How does a small protein grip a surface where greasy side chains lie among charged ones? It must cover the nonpolar patches while leaving the nearby charges either water or a partner. Our target, the toxin RelG from Flavisolibacter ginsenosidimutans, poses this problem to a 93-residue helical minibinder. All structures and binding outcomes here are predicted from models of the complex, and none is measured.

Target sequence: MYKVFVSEKVENEVKKIPIQYAKKIVEKINLLSENPRPYGNNKLSGFDNLYRIRVGIYRIIYTIEDEILTVEVVKVDHRNSAYK

Starting binder: SEPKKLLAKLKNTEAALYKEYNPPDEIFQKHFKRLKKLEKAGGGKKPTKEEKEIEAIMDELRKPMDPISSMLVSVLFAQVRVGNLIYEEEEAQ

Here is the predicted structure of the unmutated complex.
């Protein structure tokens, strides 16, 4: 099982999302503890251990450190707000 | 099993907050139901243009966020963090 870490900054980003999607986002994040590479994940080339999964228009960006069984959620946003 | 008792309390808090959560207006609910049908039909991997348009409408209808929704998100992430404590407790056995 992987430990899943989410910062206060990321949590605050999710609080700006409608609750129906925020719930789906947190459910996906929680499932990373059992499977950090779920169906539909994409490893981002050019970065070490950086992965992406989608929930509607929202993206969950996270890292996997298999040696210490750890997942860290780095960002949650949607594609139209990449810089804002 | 202090972490397991805390998780149970957090799930009860989540349920109580949902009872106080005011549903979005009829327009929001209409779009939400349509979006769920499209997600099932499309398999959920990659949103279609129509799904993106519906989601954008829902985002505009939900801004600014109400306090109950914010508390729900906090409770959901607390459950994730308590899950880490449960794993630590089980590994110590």
């Amino acid at each position: 099982m992987y430990k899943v870490f989410v910062s206060e900054k990321v949590e605050n980003e999710v609080k700006k999302i409608p609750i129906q999607y925020a719930k789906k986002i947190v459910e996906k994040i929680n499932l990373l503890s059992e499977n950090p590479r779920p169906y539909g994940n994409n490893k981002l080339s050019g970065f070490d251990n950086l992965y992406r999964i989608r929930v509607g228009i929202y993206r969950i960006i996270y890292t996997i450190e298999d040696e210490i069984l750890t997942v860290e959620v780095v960002k949650v946003d949607h594609r139209n707000s990449a810089y804002k | 099993s202090e972490p397991k008792k805390l998780l149970a309390k957090l799930k009860n808090t989540e349920a109580a907050l949902y009872k106080e959560y005011n549903p979005p207006d009829e327009i929001f609910q209409k779009h939400f139901k349509r979006l769920k049908k499209l997600e099932k039909a499309g398999g959920g991997k990659k949103p279609t243009k129509e799904e993106k348009e519906i989601e954008a409408i829902m985002d505009e209808l939900r801004k600014p966020m109400d306090p109950i929704s914010s508390m729900l998100v906090s409770v959901l992430f607390a459950q994730v963090r308590v899950g880490n404590l449960i794993y630590e407790e089980e590994e110590a056995q």

The starting binder is our first lead. Mutations are always in the binder, and each candidate is built on the current lead and compared with it.

What does D59K/R62V/R81K do? D59 has no steady partner, loop residue R62 rests on target P18, and R81, in the fourth helix, forms a salt bridge with target E11 and a hydrogen bond to the V6 backbone.

Result: Predicted affinity falls steeply, and the model cannot place the binder reliably. Lysine keeps the charge at 81 but may not replace arginine's branched hydrogen bonding, though no mutation is isolated.

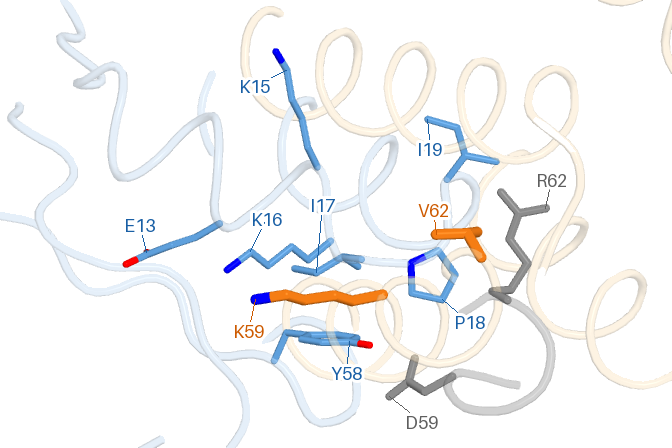
R62V and D59K overlaid on the lead's pose near target K16, P18 and I19, with old side chains gray, new ones orange and target residues blue. In every panel, a dashed line is a polar contact in that particular model; a bond that most other predictions lack is treated as absent in the text.

How about P47Y/R62K/F77I? Loop residue P47 grazes target R79, R62 meets P18, and F77, in the fourth helix, nestles among target V6, E11, V14, V26 and I29.

Result: The modelled interface deteriorates badly, leaving no dependable pose. Isoleucine may underfill the ring's hydrophobic pocket.

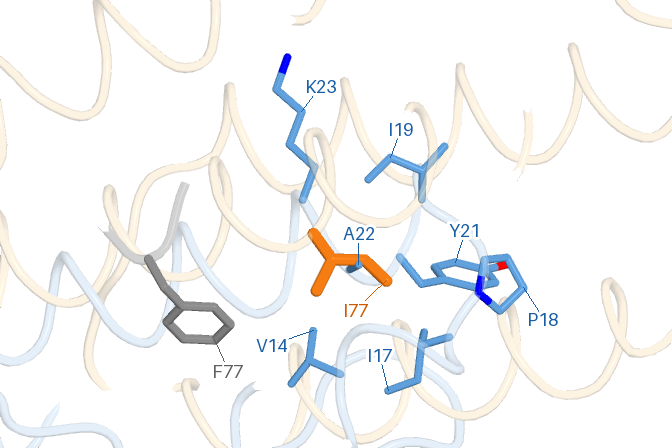
F77I overlaid on the lead's pose near target V14, I17 and A22.

What follows from P24S/E55W? Loop residue P24 brushes target Q20, while E55, in the third helix, leans on target I57.

Result: The pair is expected to hurt greatly, and the placement becomes uncertain. Serine could loosen the loop, or tryptophan could crowd the site.

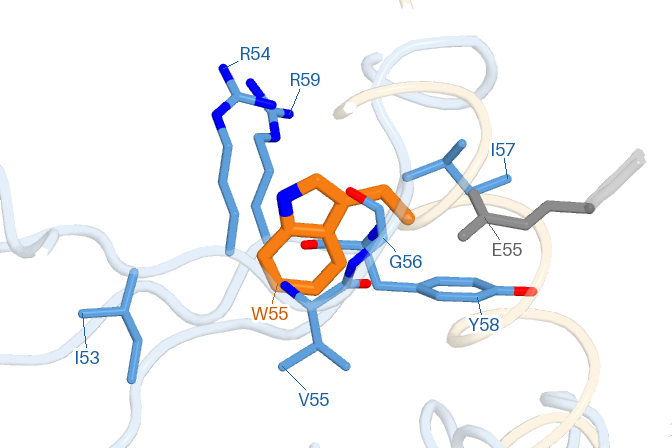
E55W overlaid on the lead's pose near target G56, I57 and Y58.

And E55M/D59V? Both acids sit in the third helix, E55 against target I57 and D59 without a lasting contact.

Result: Predicted affinity drops sharply, with no trustworthy pose. Removing negative charge may be costly opposite a target rich in lysine and arginine.

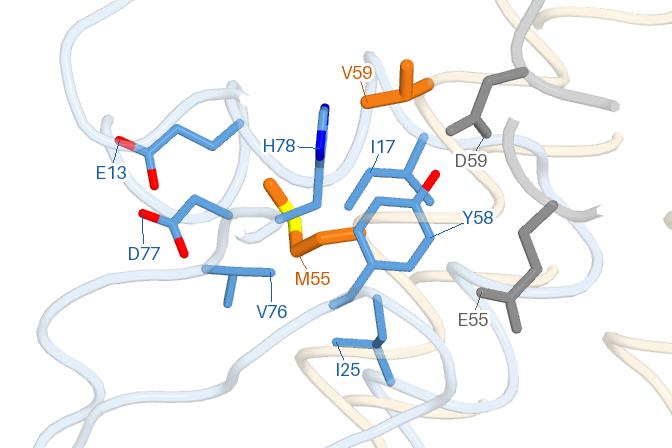
E55M and D59V overlaid on the lead's pose near target Y58, V76 and D77.

Where does R62D/F77I take us? It reverses the charge beside target P18 and shrinks the side chain facing V14, V26 and I29.

Result: The modelled interface is far poorer, and no clear binding mode emerges. Both F77I candidates fare alike, which suggests the ring matters, although both also change position 62.

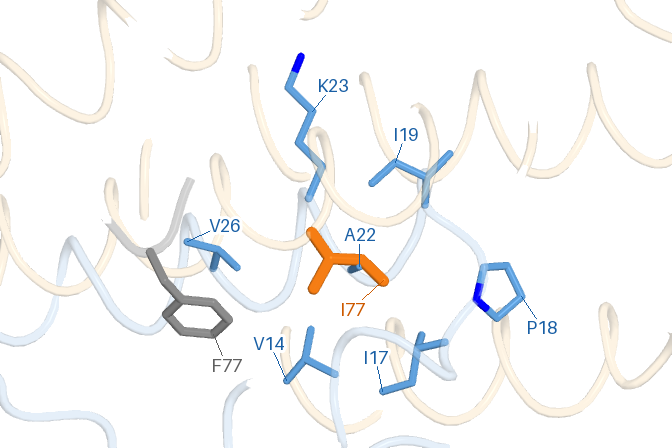
F77I overlaid on the lead's pose near target V14, A22 and V26.

What should we expect of Y18F/R62G? Y18, in the first helix, has no regular contact, and R62 covers target P18.

Result: Predicted affinity falls a long way, and the binder finds no settled position. Glycine may leave P18 uncovered and the loop too flexible.

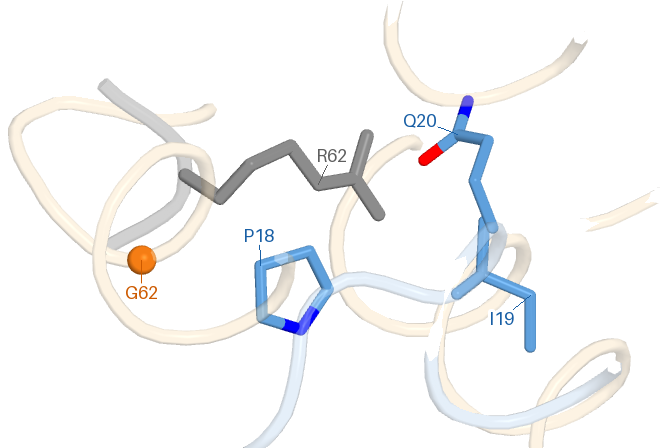
R62G overlaid on the lead's pose near target P18, I19 and Q20.

How does K45R/L72N/F77W fare? K45 is a loop residue with no steady partner. In the fourth helix, L72 touches target I19 and F77 occupies the pocket around V14.

Result: These mutations are expected to hurt severely, and the pose is unreliable. Asparagine is a polar neighbor for isoleucine, and tryptophan may overfill the pocket; either could be responsible.

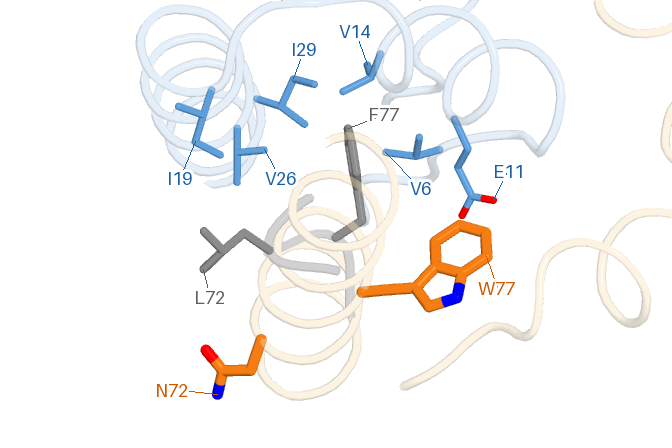
F77W and L72N with target V6, V14, I19, V26 and I29.

What happens with L76F/R81N? L76, in the fourth helix, lies against target K23 and V26, while R81 holds E11 and the V6 backbone.

Result: The modelled interface deteriorates greatly, with no credible placement. Short, neutral asparagine cannot form the salt bridge, a plausible but unisolated cause.

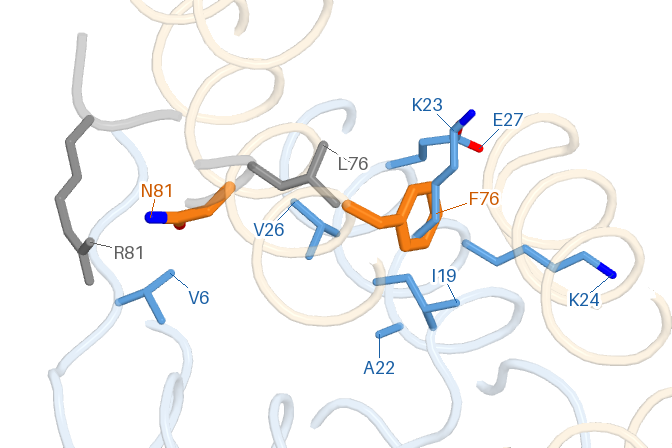
R81N and L76F overlaid on the lead's pose near target V6, K23 and V26.

What about K45R/M65I, both in loops? K45 makes no lasting contact, and M65 rests against target K16.

Result: Down goes predicted affinity, by a wide margin, and the pose is unresolved. Branched isoleucine might fit less easily than flexible methionine, but the contacts explain little.

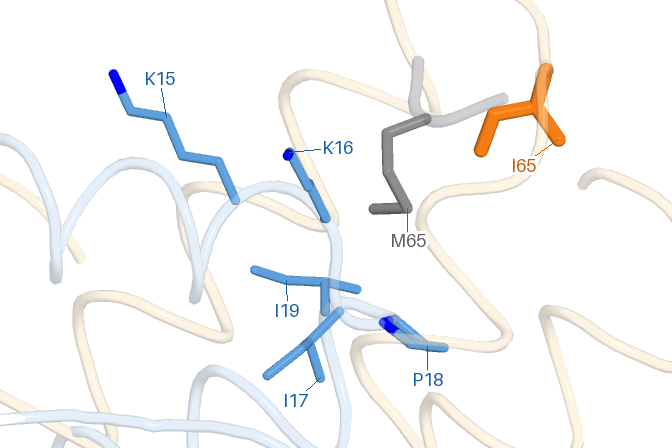
M65I overlaid on the lead's pose near target K16, I17 and P18.

How does the complex respond to E55Q/V80R? E55 touches target I57, and V80, in the fourth helix, meets target V4 and N30.

Result: The change is expected to hurt substantially, and no convincing pose remains. Arginine probably pushes a bulky charge into a largely nonpolar spot, while glutamine removes an acid.

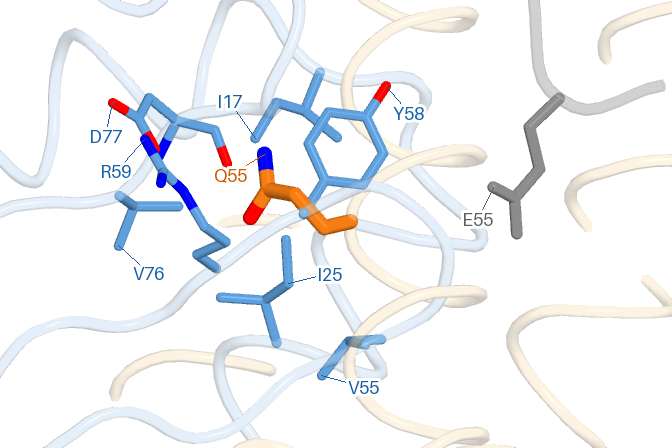
E55Q overlaid on the lead's pose near target V55, Y58 and R59.

What comes of S69F/N84A, both in the fourth helix? S69 skims target I19, while N84 lies against target K3 and hydrogen bonds to the V4 backbone.

Result: The modelled interface becomes much worse, and its geometry is uncertain. Alanine cannot make that side-chain hydrogen bond, and phenylalanine may lack room.

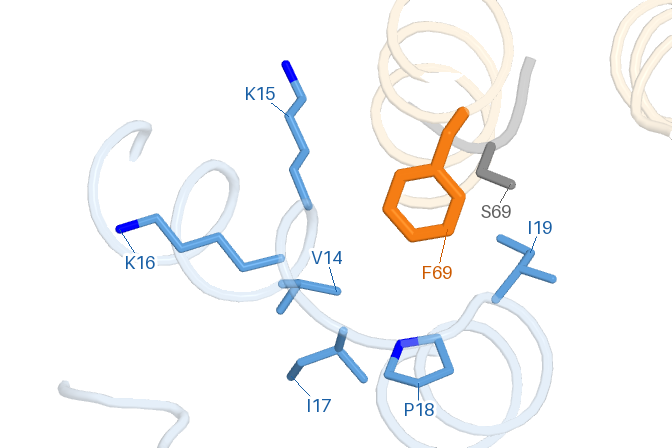
S69F with target K15, P18 and I19.

And Y18H/V80L? Y18 has no steady contact, and V80 sits against target V4 and N30.

Result: Predicted affinity is essentially unchanged, so the lead stays. H18 grazes target K23, and L80 extends its reach to V6 and I29. The pose shifts: binder E14 pairs with target K23, but binder E55 leaves I57, and Y87 trades S33 for a hydrogen bond to the M1 backbone. Gains and losses seem to cancel.

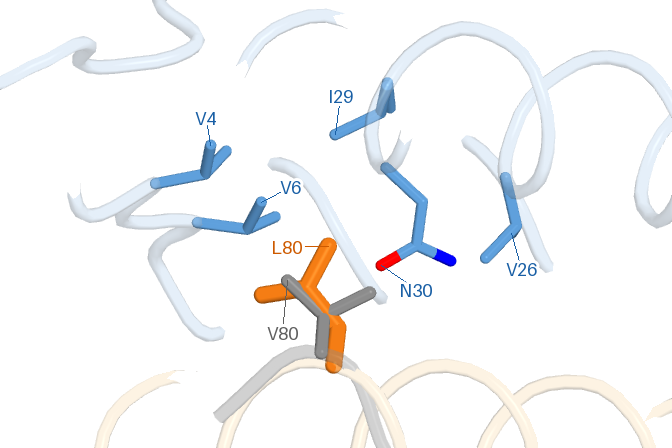
V80L with target V4, V6, I29 and N30.

What does R62V/Y87M bring? R62 rests on target P18, and Y87, late in the fourth helix, touches target M1 and S33 and hydrogen bonds to the latter.

Result: The modelled interface improves, and this candidate becomes the current lead. V62 contacts target P18 and Y21, while M87 lies along target M1, Y2 and K3. Binder E14 and Y18 engage target K23, and P23 reaches Q20, though V80 loses N30. Nonpolar side chains may fit both spots better, but neither earns the credit alone. R62V also appeared in the first candidate, so that setback more likely involved D59K or R81K.

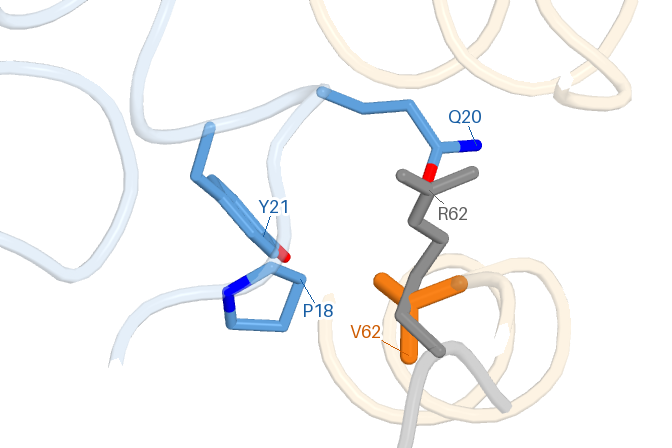
R62V with target P18, Q20 and Y21, the old binder overlaid on the new pose.

How does this lead take E39S/S74E? E39, in the second helix, brushes target R54 and G56, and S74, in the fourth, hydrogen bonds to target K15.

Result: Predicted affinity falls sharply. E74 forms a salt bridge with K15, but S39 has no steady partner, and binder E14 and Y18 both release target K23. The new ion pair apparently cannot offset the losses.

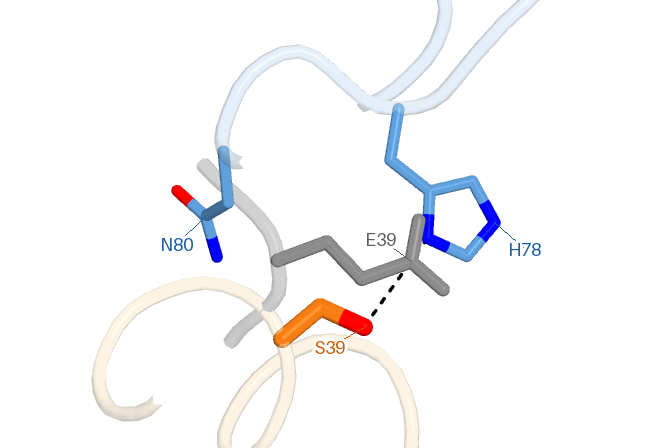
E39S with target H78 and N80, the old binder overlaid on the new pose.

What is the effect of F28L/E91W? F28, in the second helix, covers target Q20 and Y21, and E91, near the binder's end, pairs with target K3.

Result: The mutations are expected to hurt. Neither new residue keeps a steady contact. The second helix rearranges its contacts, with binder L35 meeting target Y21 and binder K36 nearing the like-charged K24. Losing the ring or the salt bridge could explain the decline.

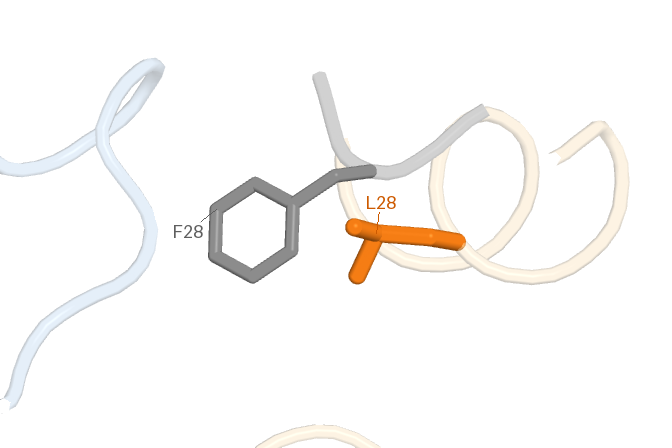
F28L, with the old binder overlaid on the new pose and no target residue near enough to draw.

What of E39P/S74A? Again, E39 lies lightly against target R54 and G56, and S74 hydrogen bonds to K15.

Result: The modelled interface deteriorates markedly, and the pose moves. P39 has no regular contact, and A74 only skims target E11 and K15. Binder V80 regains N30, but Y18, P23 and F32 lose contacts. Proline may disturb the helix, and alanine lacks serine's hydroxyl. Since both candidates here change 39 and 74 together, the positions cannot be separated.

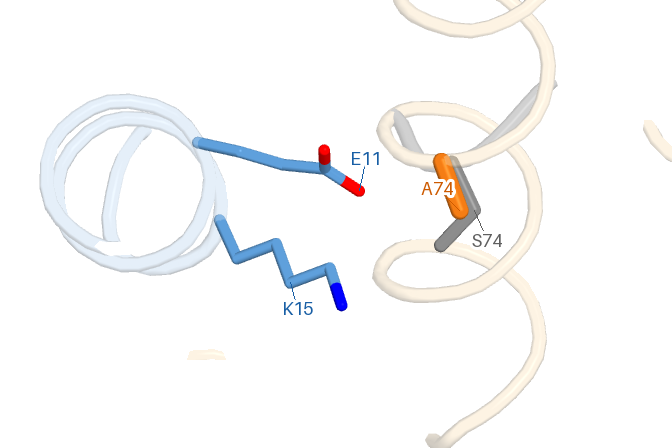
S74A with target E11 and K15.

Where does Y21F/L72I/L76F lead? Binder Y21, in the first helix, and L72 both touch target I19, while L76 meets target K23 and V26.

Result: Predicted affinity rises, and all three mutations are kept. F21 and I72 stay on I19, and F76 adds I19 to its earlier partners. Binder D25 replaces E14 as the salt-bridge partner of target K23, and E91 releases K3. A fuller hydrophobic enclosure of I19 is the likely gain, though it belongs to the group. L76F is evidently compatible here, which casts suspicion on R81N in the earlier pairing.

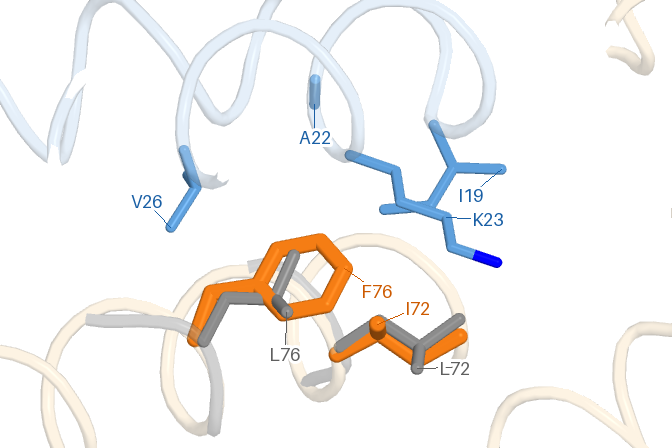
L76F and L72I with target I19, A22, K23 and V26.

This candidate is the best overall, carrying Y21F/R62V/L72I/L76F/Y87M. Its modelled interface is confident and far better than the starting one.

Final binder: SEPKKLLAKLKNTEAALYKEFNPPDEIFQKHFKRLKKLEKAGGGKKPTKEEKEIEAIMDELVKPMDPISSMIVSVFFAQVRVGNLIMEEEEAQ

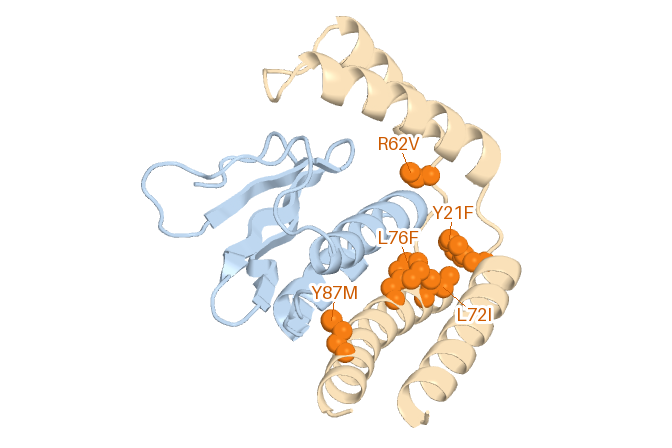
The final complex, with target pale blue, binder pale orange and side chains changed from the start as orange spheres.

So what does this target want? The predictions favor a hydrophobic face on the binder's fourth helix: F77 in the pocket of target V6, V14, V26 and I29, valine or leucine at 80, and I72 and F76 joining F21 around target I19. They also favor binder V62 and F28 against target Y21, and M87 along the target's first residues.

Around this core, the favored design keeps specific polar partners: binder R81 for target E11 and the V6 backbone, N84 for the V4 backbone, and S74 for K15. Binder acids D25, E39, E55 and E88 meet target K23, R54, R79 and K3, respectively.

The predictions argue against resizing F77, replacing R81, putting polar or charged groups at 72 or 80, and stripping acids from this basic surface. Each warning comes from combined mutations, so it is a reason for caution and does not prove the effect of any single residue.